Researcher: The target is a DUF218 domain-containing protein from Lactococcus.

Target sequence: MLTKINDRPQNLVGYDTILVLRSQINGKTLATSYPATVTQNRLDAAIKIAHKNPSSKLIVSGYQGSNEFVREADGMARYLENNGISATRIIKEEKARNTYENLANSKHYFRGKVIVVTSDFHLERSLILAKKQHLRGLTGYAAPTTIKQPFLYTGYYGHEVLGLARALILGK

Starting minibinder: DEDMLEAFDLVKKNIGSIPLEDLQILARNAEKAAEPYAKYGPGGPIDLSELKGLDWNKRKDVERALEIMEREFRAYVAA

Predicted starting complex, target first:
């Protein structure tokens, strides 16, 4: 069961575009912002891939949710820059409000071979939604989940079950 | 959590139109969501012992698995 959710390519070289899907950014201003643990795990995976692909561009896709003071793409980009990724490599996608739109808006920036980085609990839904948009040849990379609290773990996976049900049944 | 209950409601409402492959995806991920609380024996917060012996390649068994998990999740949420 877990192995189907945690698809990771063994070879991380040869990617031209790295798409990092949105998750929570904390903090009241951009200067004080920091990624939530889930978001940091996604970004750390993306940094590892980016270092193995020095010519690649990174797309960070996220807007500002109701419980956030900072746009997610801005906070994610700041984290990447603070960890050694040049600003010229970073493309911010700031308008999408759901996973379908994250993919639809970001595809305009795709070049060459594309790897999509998101959390292990989110990857299957992301790839299903990409397929529904006829986005072909995307490789998925599942960032590990380090959530140990049962309530939070079940909350994240439960939300994904609802998202899967909507995607598969309603097409959204 | 309310998200799981809403997911089960949506599945039940549409059960006749969902392909087996999609039911398998939903059941597998529902089981994953239960993982911190699941027990495959008597008792537990979420008792999944009745999943034993089900063949998830058979539609009736996948539907039964979803019914079991819905029952257990609803009981867990009510507690």
């Amino acid at each position: 069961m877990l192995t189907k959710i945690n698809d990771r390519p063994q070879n991380l070289v040869g990617y031209d575009t790295i798409l990092v899907l949105r998750s929570q950014i904390n903090g009241k201003t951009l200067a004080t912002s920091y990624p939530a643990t889930v978001t940091q795990n996604r970004l750390d995976a993306a940094i590892k891939i980016a270092h193995k692909n020095p010519s690649s561009k990174l797309i960070v896709s996220g807007y500002q949710g109701s419980n956030e003071f900072v746009r997610e793409a801005d906070g994610m980009a700041r984290y990447l820059e603070n960890n050694g990724i040049s600003a010229t490599r970073i493309i911010k996608e700031e308008k999408a409000r759901n996973t379908y739109e994250n993919l639809a808006n970001s595809k305009h920036y795709f070049r060459g071979k594309v790897i999509v980085v998101t959390s292990d609990f989110h990857l299957e839904r992301s790839l299903i939604l990409a397929k529904k948009q006829h986005l072909r040849g995307l490789t998925g990379y599942a960032a590990p989940t380090t959530i140990k609290q049962p309530f939070l773990y079940t909350g994240y996976y439960g939300h994904e079950v609802l998202g899967l049900a909507r995607a598969l049944i309603l097409g959204k | 959590d309310e998200d799981m209950l809403e997911a089960f409601d949506l599945v039940k409402k549409n059960i006749g139109s969902i392909p087996l492959e999609d039911l398998q995806i939903l059941a597998r991920n529902a089981e994953k969501a239960a993982e911190p609380y699941a027990k495959y024996g008597p008792g537990g917060p979420i008792d999944l012992s009745e999943l034993k012996g089900l063949d998830w390649n058979k539609r009736k068994d996948v539907e039964r698995a979803l019914e079991i998990m819905e029952r257990e999740f609803r009981a867990y949420v009510a507690a």

Modeller: Every structure and binding effect here is computed rather than measured.

Researcher: Rate D22L/L26Y/R28Q as a modification to the starting binder.

Modeller: Very harmful, most likely. Originally, binder D22 touches target L168, L26 sits against target L164, A165 and L168, and R28 forms a salt bridge with target E124. The variant has no reliable pose, so its contacts cannot identify a culprit. The starting design remains the current lead.

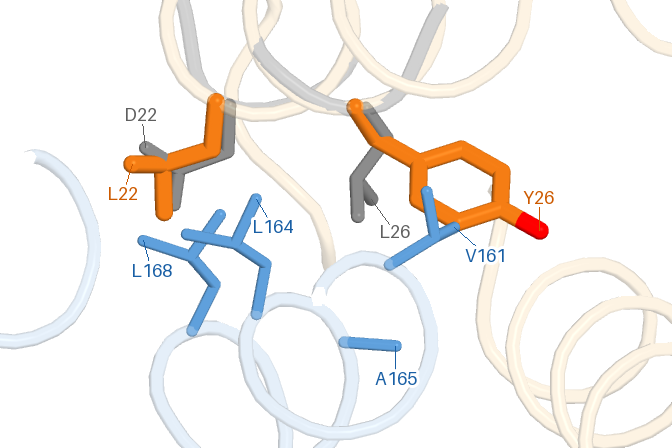
L26Y and D22L overlaid on the starting pose near target V161, L164, A165 and L168, with old side chains gray, new ones orange and target residues blue. Dashes in these pictures mark polar contacts in a single prediction; some don't hold up in repeat predictions, and the text doesn't count them.

Researcher: Is the binder improved by D3E?

Modeller: It appears not; predicted binding barely changes. The longer glutamate keeps aspartate's hydrogen bond to target H159 and its packing against H159 and L162, so either acid seems to suit. The edit is not kept.

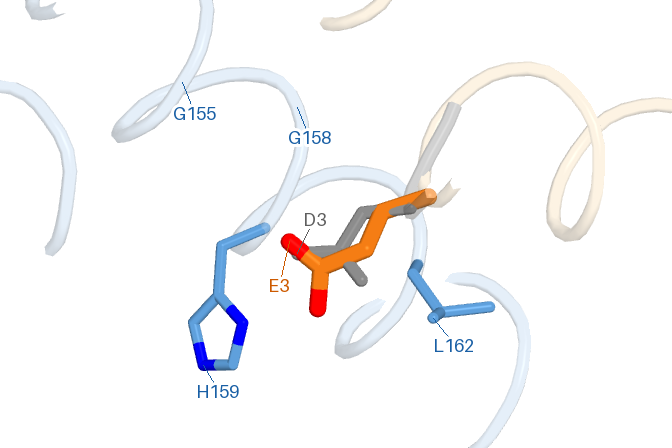
D3E beside target H159 and L162.

Researcher: Is D3N/M4Q/K32H expected to keep, gain or lose binding?

Modeller: Likely to lose binding. Binder N3 lacks the hydrogen bond to target H159. Q4 only grazes target G158, where methionine rested on G158 and V161. H32 stays against target Y157 and reaches T3, but drops lysine's hydrogen bond to Y153. Any of these could contribute.

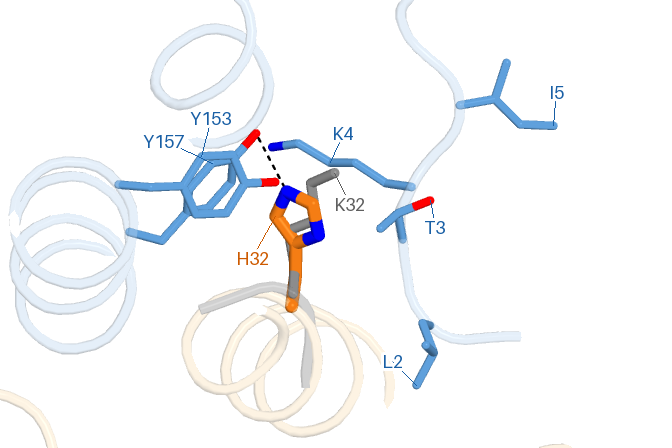
K32H near target T3, Y153 and Y157.

Researcher: What would you expect from R28N?

Modeller: Expect roughly unchanged binding. The short, neutral asparagine gives up the salt bridge to target E124 and finds no lasting replacement. That charge pair seems dispensable, perhaps because water competes for it.

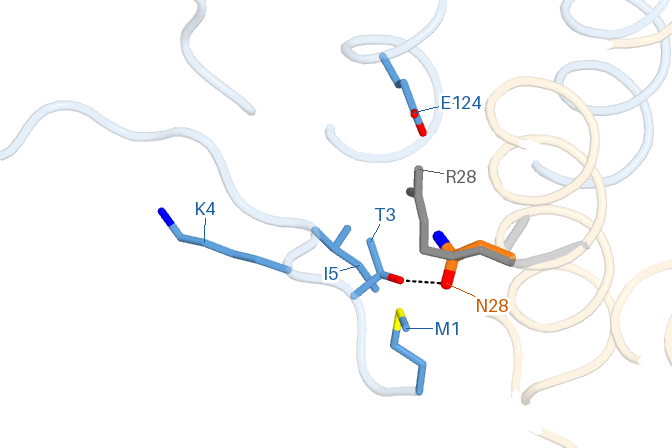
R28N near target E124.

Researcher: Predict the direction in which L26I/N29Y/P36A shifts affinity.

Modeller: Neither direction; affinity is likely unchanged. Binder I26 keeps target A165 and L168 but loses L164. Y29 preserves asparagine's hydrogen bond to target E124 and adds packing on E124, Y157 and E160. A36 trades target P150 for T154, while nearby hydrogen bonds disappear. Gains and losses may cancel, and the current lead stands.

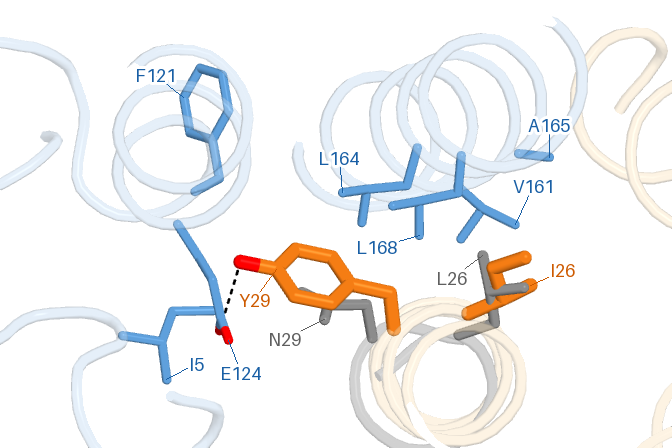
N29Y and L26I near target E124, L164, A165 and L168.

Researcher: Relative to the current lead, would D3A/N14Q/L26Y raise or lower binding?

Modeller: Lower it, most likely. Binder A3 cannot hydrogen-bond to target H159, while Q14 still touches target I169. Y26 leaves target L164 and L168 for V161, keeping A165, and neighbouring binder I25 loses the same leucines. The ring may be disturbing this hydrophobic fit, though it is not tried alone.

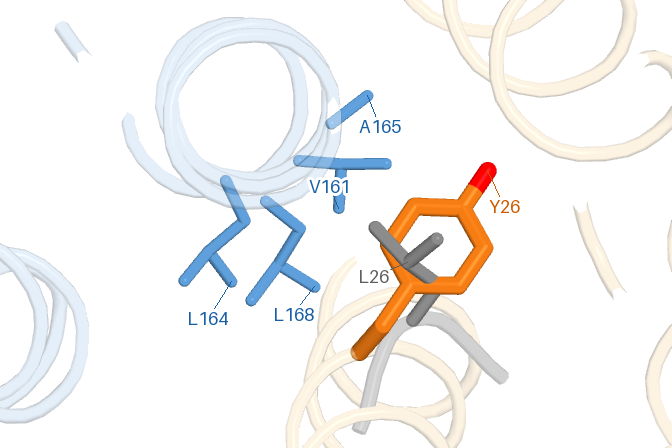
L26Y among target V161, L164, A165 and L168.

Researcher: Rate I25G/L26Y/A30R.

Modeller: Strongly harmful, most likely, and no dependable pose emerges. Glycine removes the side chain that covered target L164 and L168, and tends to weaken helices. Tyrosine adds bulk next door, and arginine puts a long, charged group where alanine grazed target V161. Each is a plausible cause.

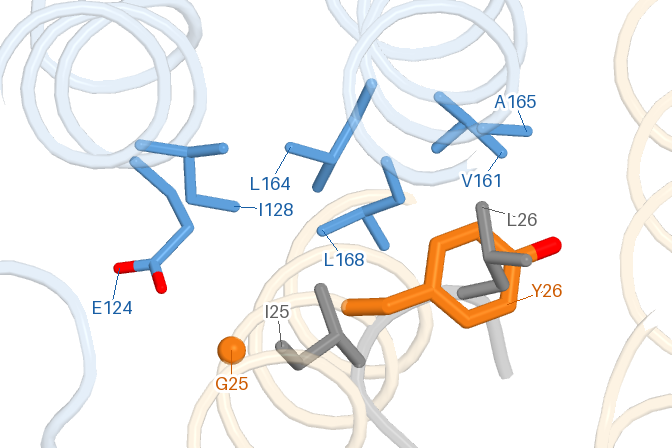
L26Y and I25G near target L164, A165 and L168.

Researcher: Does L10Y/L26Y/F73Y improve the binder?

Modeller: It appears not; predicted binding worsens greatly. Binder Y10 retains leucine's contacts with target A165, R166 and I169 but loses L170. Y26 again abandons target L164 and L168, and Y73 loses a faint touch on target T154. With both new rings meeting target A165, crowding is a reasonable guess.

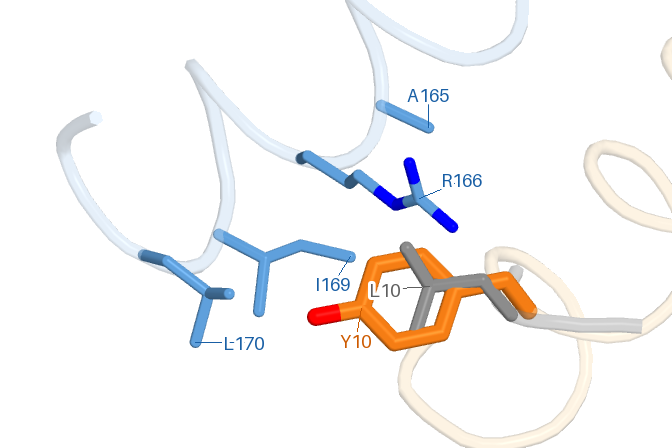
L10Y against target A165, R166, I169 and L170.

Researcher: Should M4N keep, gain or lose binding?

Modeller: Likely to keep it. Methionine's packing on target G158 and V161 dwindles to glancing contact with those residues and T154. That packing apparently adds little, hinting that the loss predicted for D3N/M4Q/K32H arose elsewhere.

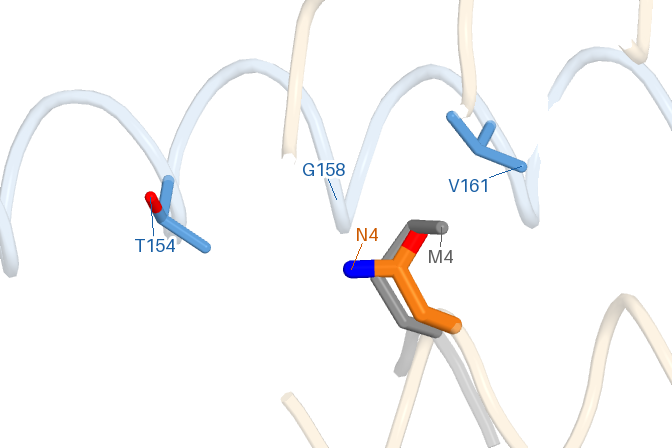
M4N near target T154, G158 and V161.

Researcher: What would you expect from L26F/E35D/F73N?

Modeller: Expect weaker binding. Binder F26 shifts from target L164 and L168 toward V161, as tyrosine did, which suggests ring shape matters more than the hydroxyl. However, the shorter D35 also loses a hydrogen bond to target Y153, and N73 no longer brushes target T154, so the cause stays uncertain.

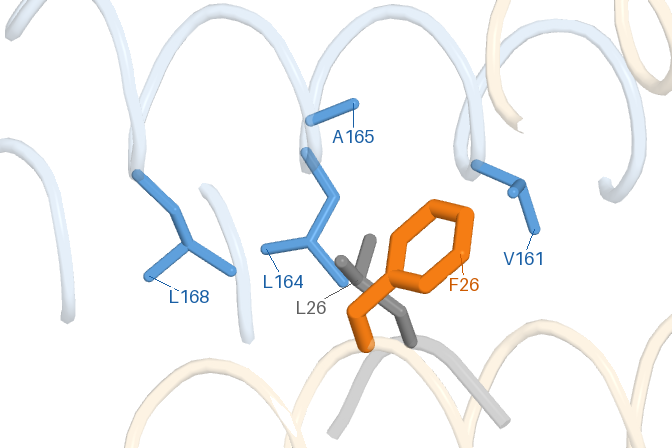
L26F among target V161, L164, A165 and L168.

Researcher: Which way does L10W/I25K/A33V shift affinity?

Modeller: Downward; affinity likely drops sharply, and the binder cannot be placed with confidence. Tryptophan brings bulk to the site around target A165, lysine brings charge to target L164 and L168, and branched valine replaces an alanine lying against target Y157. Any could spoil the fit.

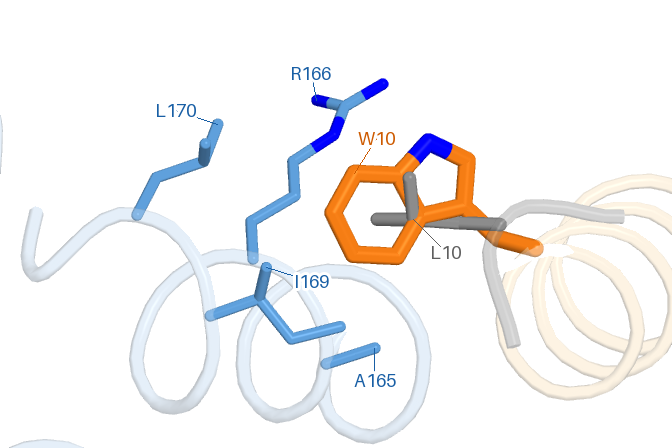
L10W near target A165, R166, I169 and L170.

Researcher: Would A7Q/E31Y/K32A raise or lower binding?

Modeller: Lower it considerably, most likely. Binder Q7 still meets target V161 and L162, but puts a larger, polar group on that hydrophobic surface. Y31 gains contact with target L2. A32 keeps target Y157 without the hydrogen bond to Y153, and binder A33, E35 and P36 lose contacts too. These changes do not clearly explain so large a drop.

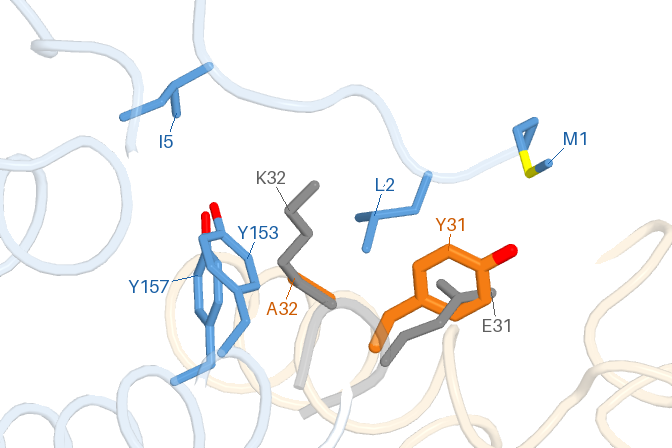
K32A and E31Y near target L2, Y153 and Y157.

Researcher: Rate D3E/L10M/Y37F.

Modeller: Beneficial, most likely, and it becomes the current lead. Binder E3 keeps the hydrogen bond to target H159. Flexible M10 lies on target A165, R166 and I169, giving up L170. F37 retains target P150 and T154, and swaps tyrosine's hydrogen bond to the target F151 backbone for packing on that residue. D3E alone looked neutral, so the gain may come from the other edits, which are not separated.

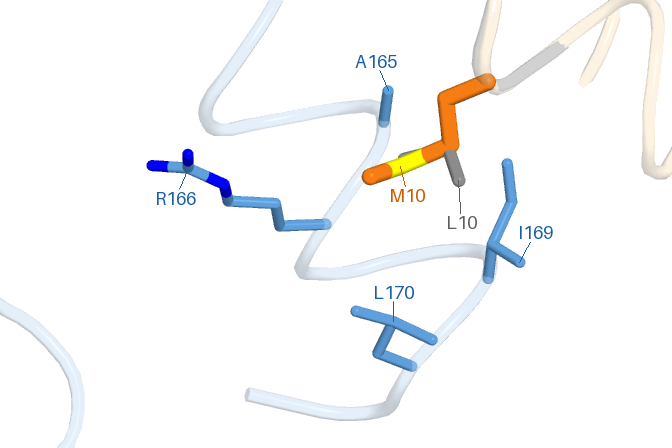
L10M against target A165, R166, I169 and L170.

Researcher: Is this binder improved by A7V/M10F/A33G?

Modeller: It appears not; predicted binding is much worse, with no trustworthy pose. Valine may crowd target V161 and L162, phenylalanine is stiffer than the methionine lying by target A165, and glycine removes the methyl group facing target Y157. Their effects cannot be told apart.

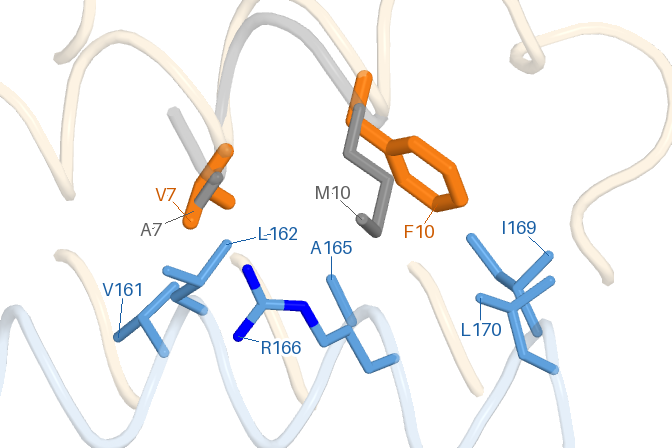
M10F and A7V near target V161, L162, A165 and I169.

Researcher: Is V11I expected to keep, gain or lose binding?

Modeller: Likely to keep it. Like valine, isoleucine only skims target A165 and I169, so the extra carbon seems to offer little. Binder M10 gains target L170 while F37 loses target T154. The edit is not carried forward.

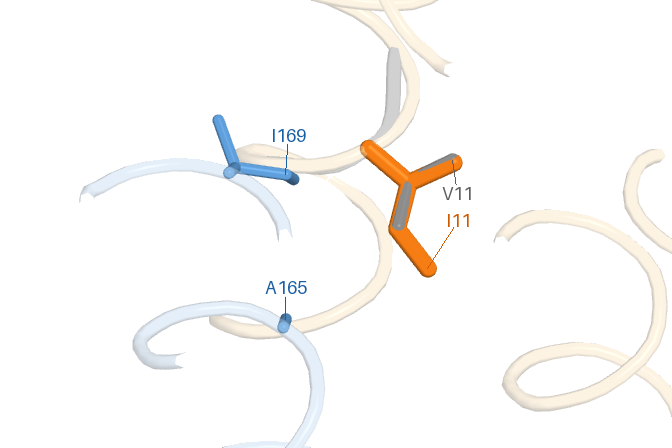
V11I near target A165 and I169.

Researcher: What would you expect from P36A?

Modeller: Expect stronger binding, probably; this becomes the current lead. Proline touched target P150 and Y153, whereas alanine rests on T154 and Y157, and binder Y40 now packs against target P150 and F151. Removing proline may let the binder's second helix settle differently. That seems to outweigh lost hydrogen bonds from binder A33 to target T154 and binder E35 to target Y153. The edit brought no predicted gain within L26I/N29Y/P36A, so context appears to matter.

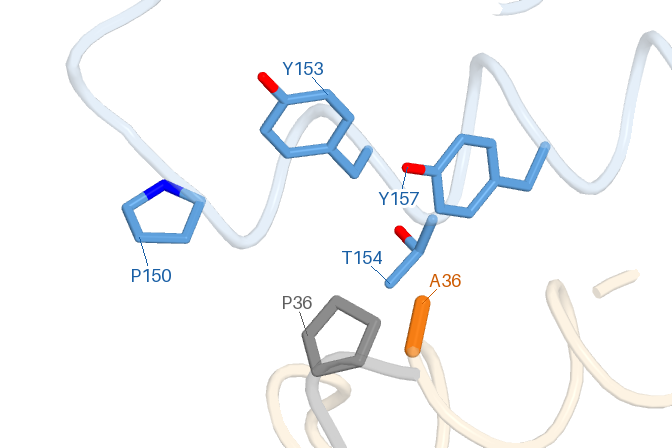
P36A near target P150, Y153, T154 and Y157.

Researcher: Predict how A30V shifts affinity.

Modeller: Downward; affinity likely drops. Valine presses on target V161, which alanine only grazed, yet the added contact does not help. The gap may be too narrow, or the branched side chain may suit the helix less well.

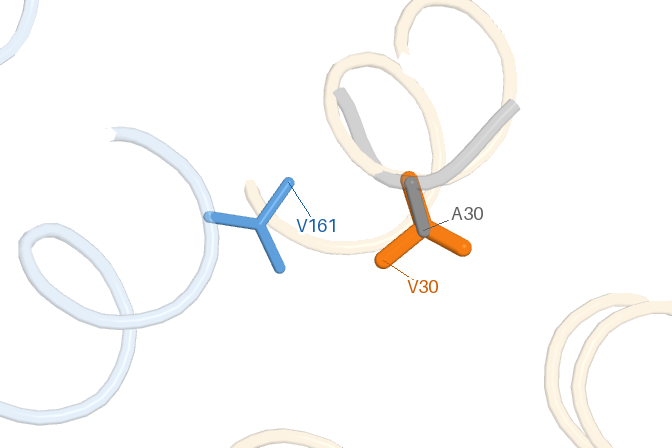
A30V beside target V161.

Researcher: Which design comes out best overall?

Modeller: The one carrying D3E/L10M/P36A/Y37F. It has a confidently modelled interface and is predicted to bind far better than the start.

Final sequence: DEEMLEAFDMVKKNIGSIPLEDLQILARNAEKAAEAFAKYGPGGPIDLSELKGLDWNKRKDVERALEIMEREFRAYVAA

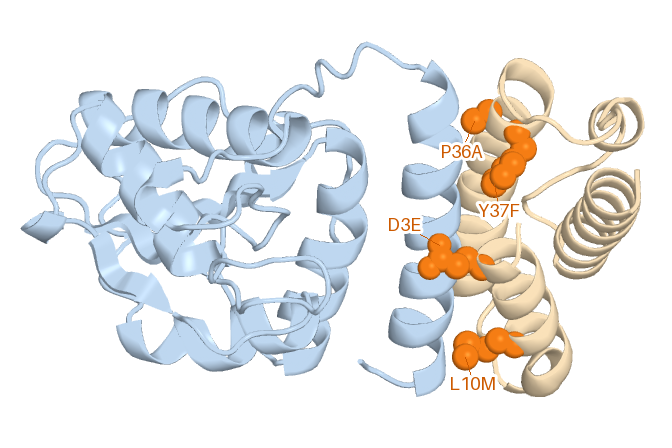
The final complex, with the target pale blue, the binder pale orange and the side chains that differ from the start as orange spheres.

Researcher: What does this target want from a binder?

Modeller: The predictions favor a close, mostly hydrophobic fit along the target surface from V161 to I169. Binder positions 10, 25 and 26 cover it with aliphatic side chains: methionine or leucine at 10, isoleucine at 25, and leucine or perhaps isoleucine at 26. They also favor alanine at binder positions 7, 30, 33 and 36, with F37 on target T154 and Y40 on target P150 and F151. An acid at binder position 3 maintains the hydrogen bond to target H159, while binder M4 and R28 look replaceable.

Avoid aromatic rings at binder positions 10 and 26, glycine or charge at 25, and added bulk at 7, 30 and 33. Of these warnings, only the one at 30 rests on a single edit; the rest are inferred from combinations.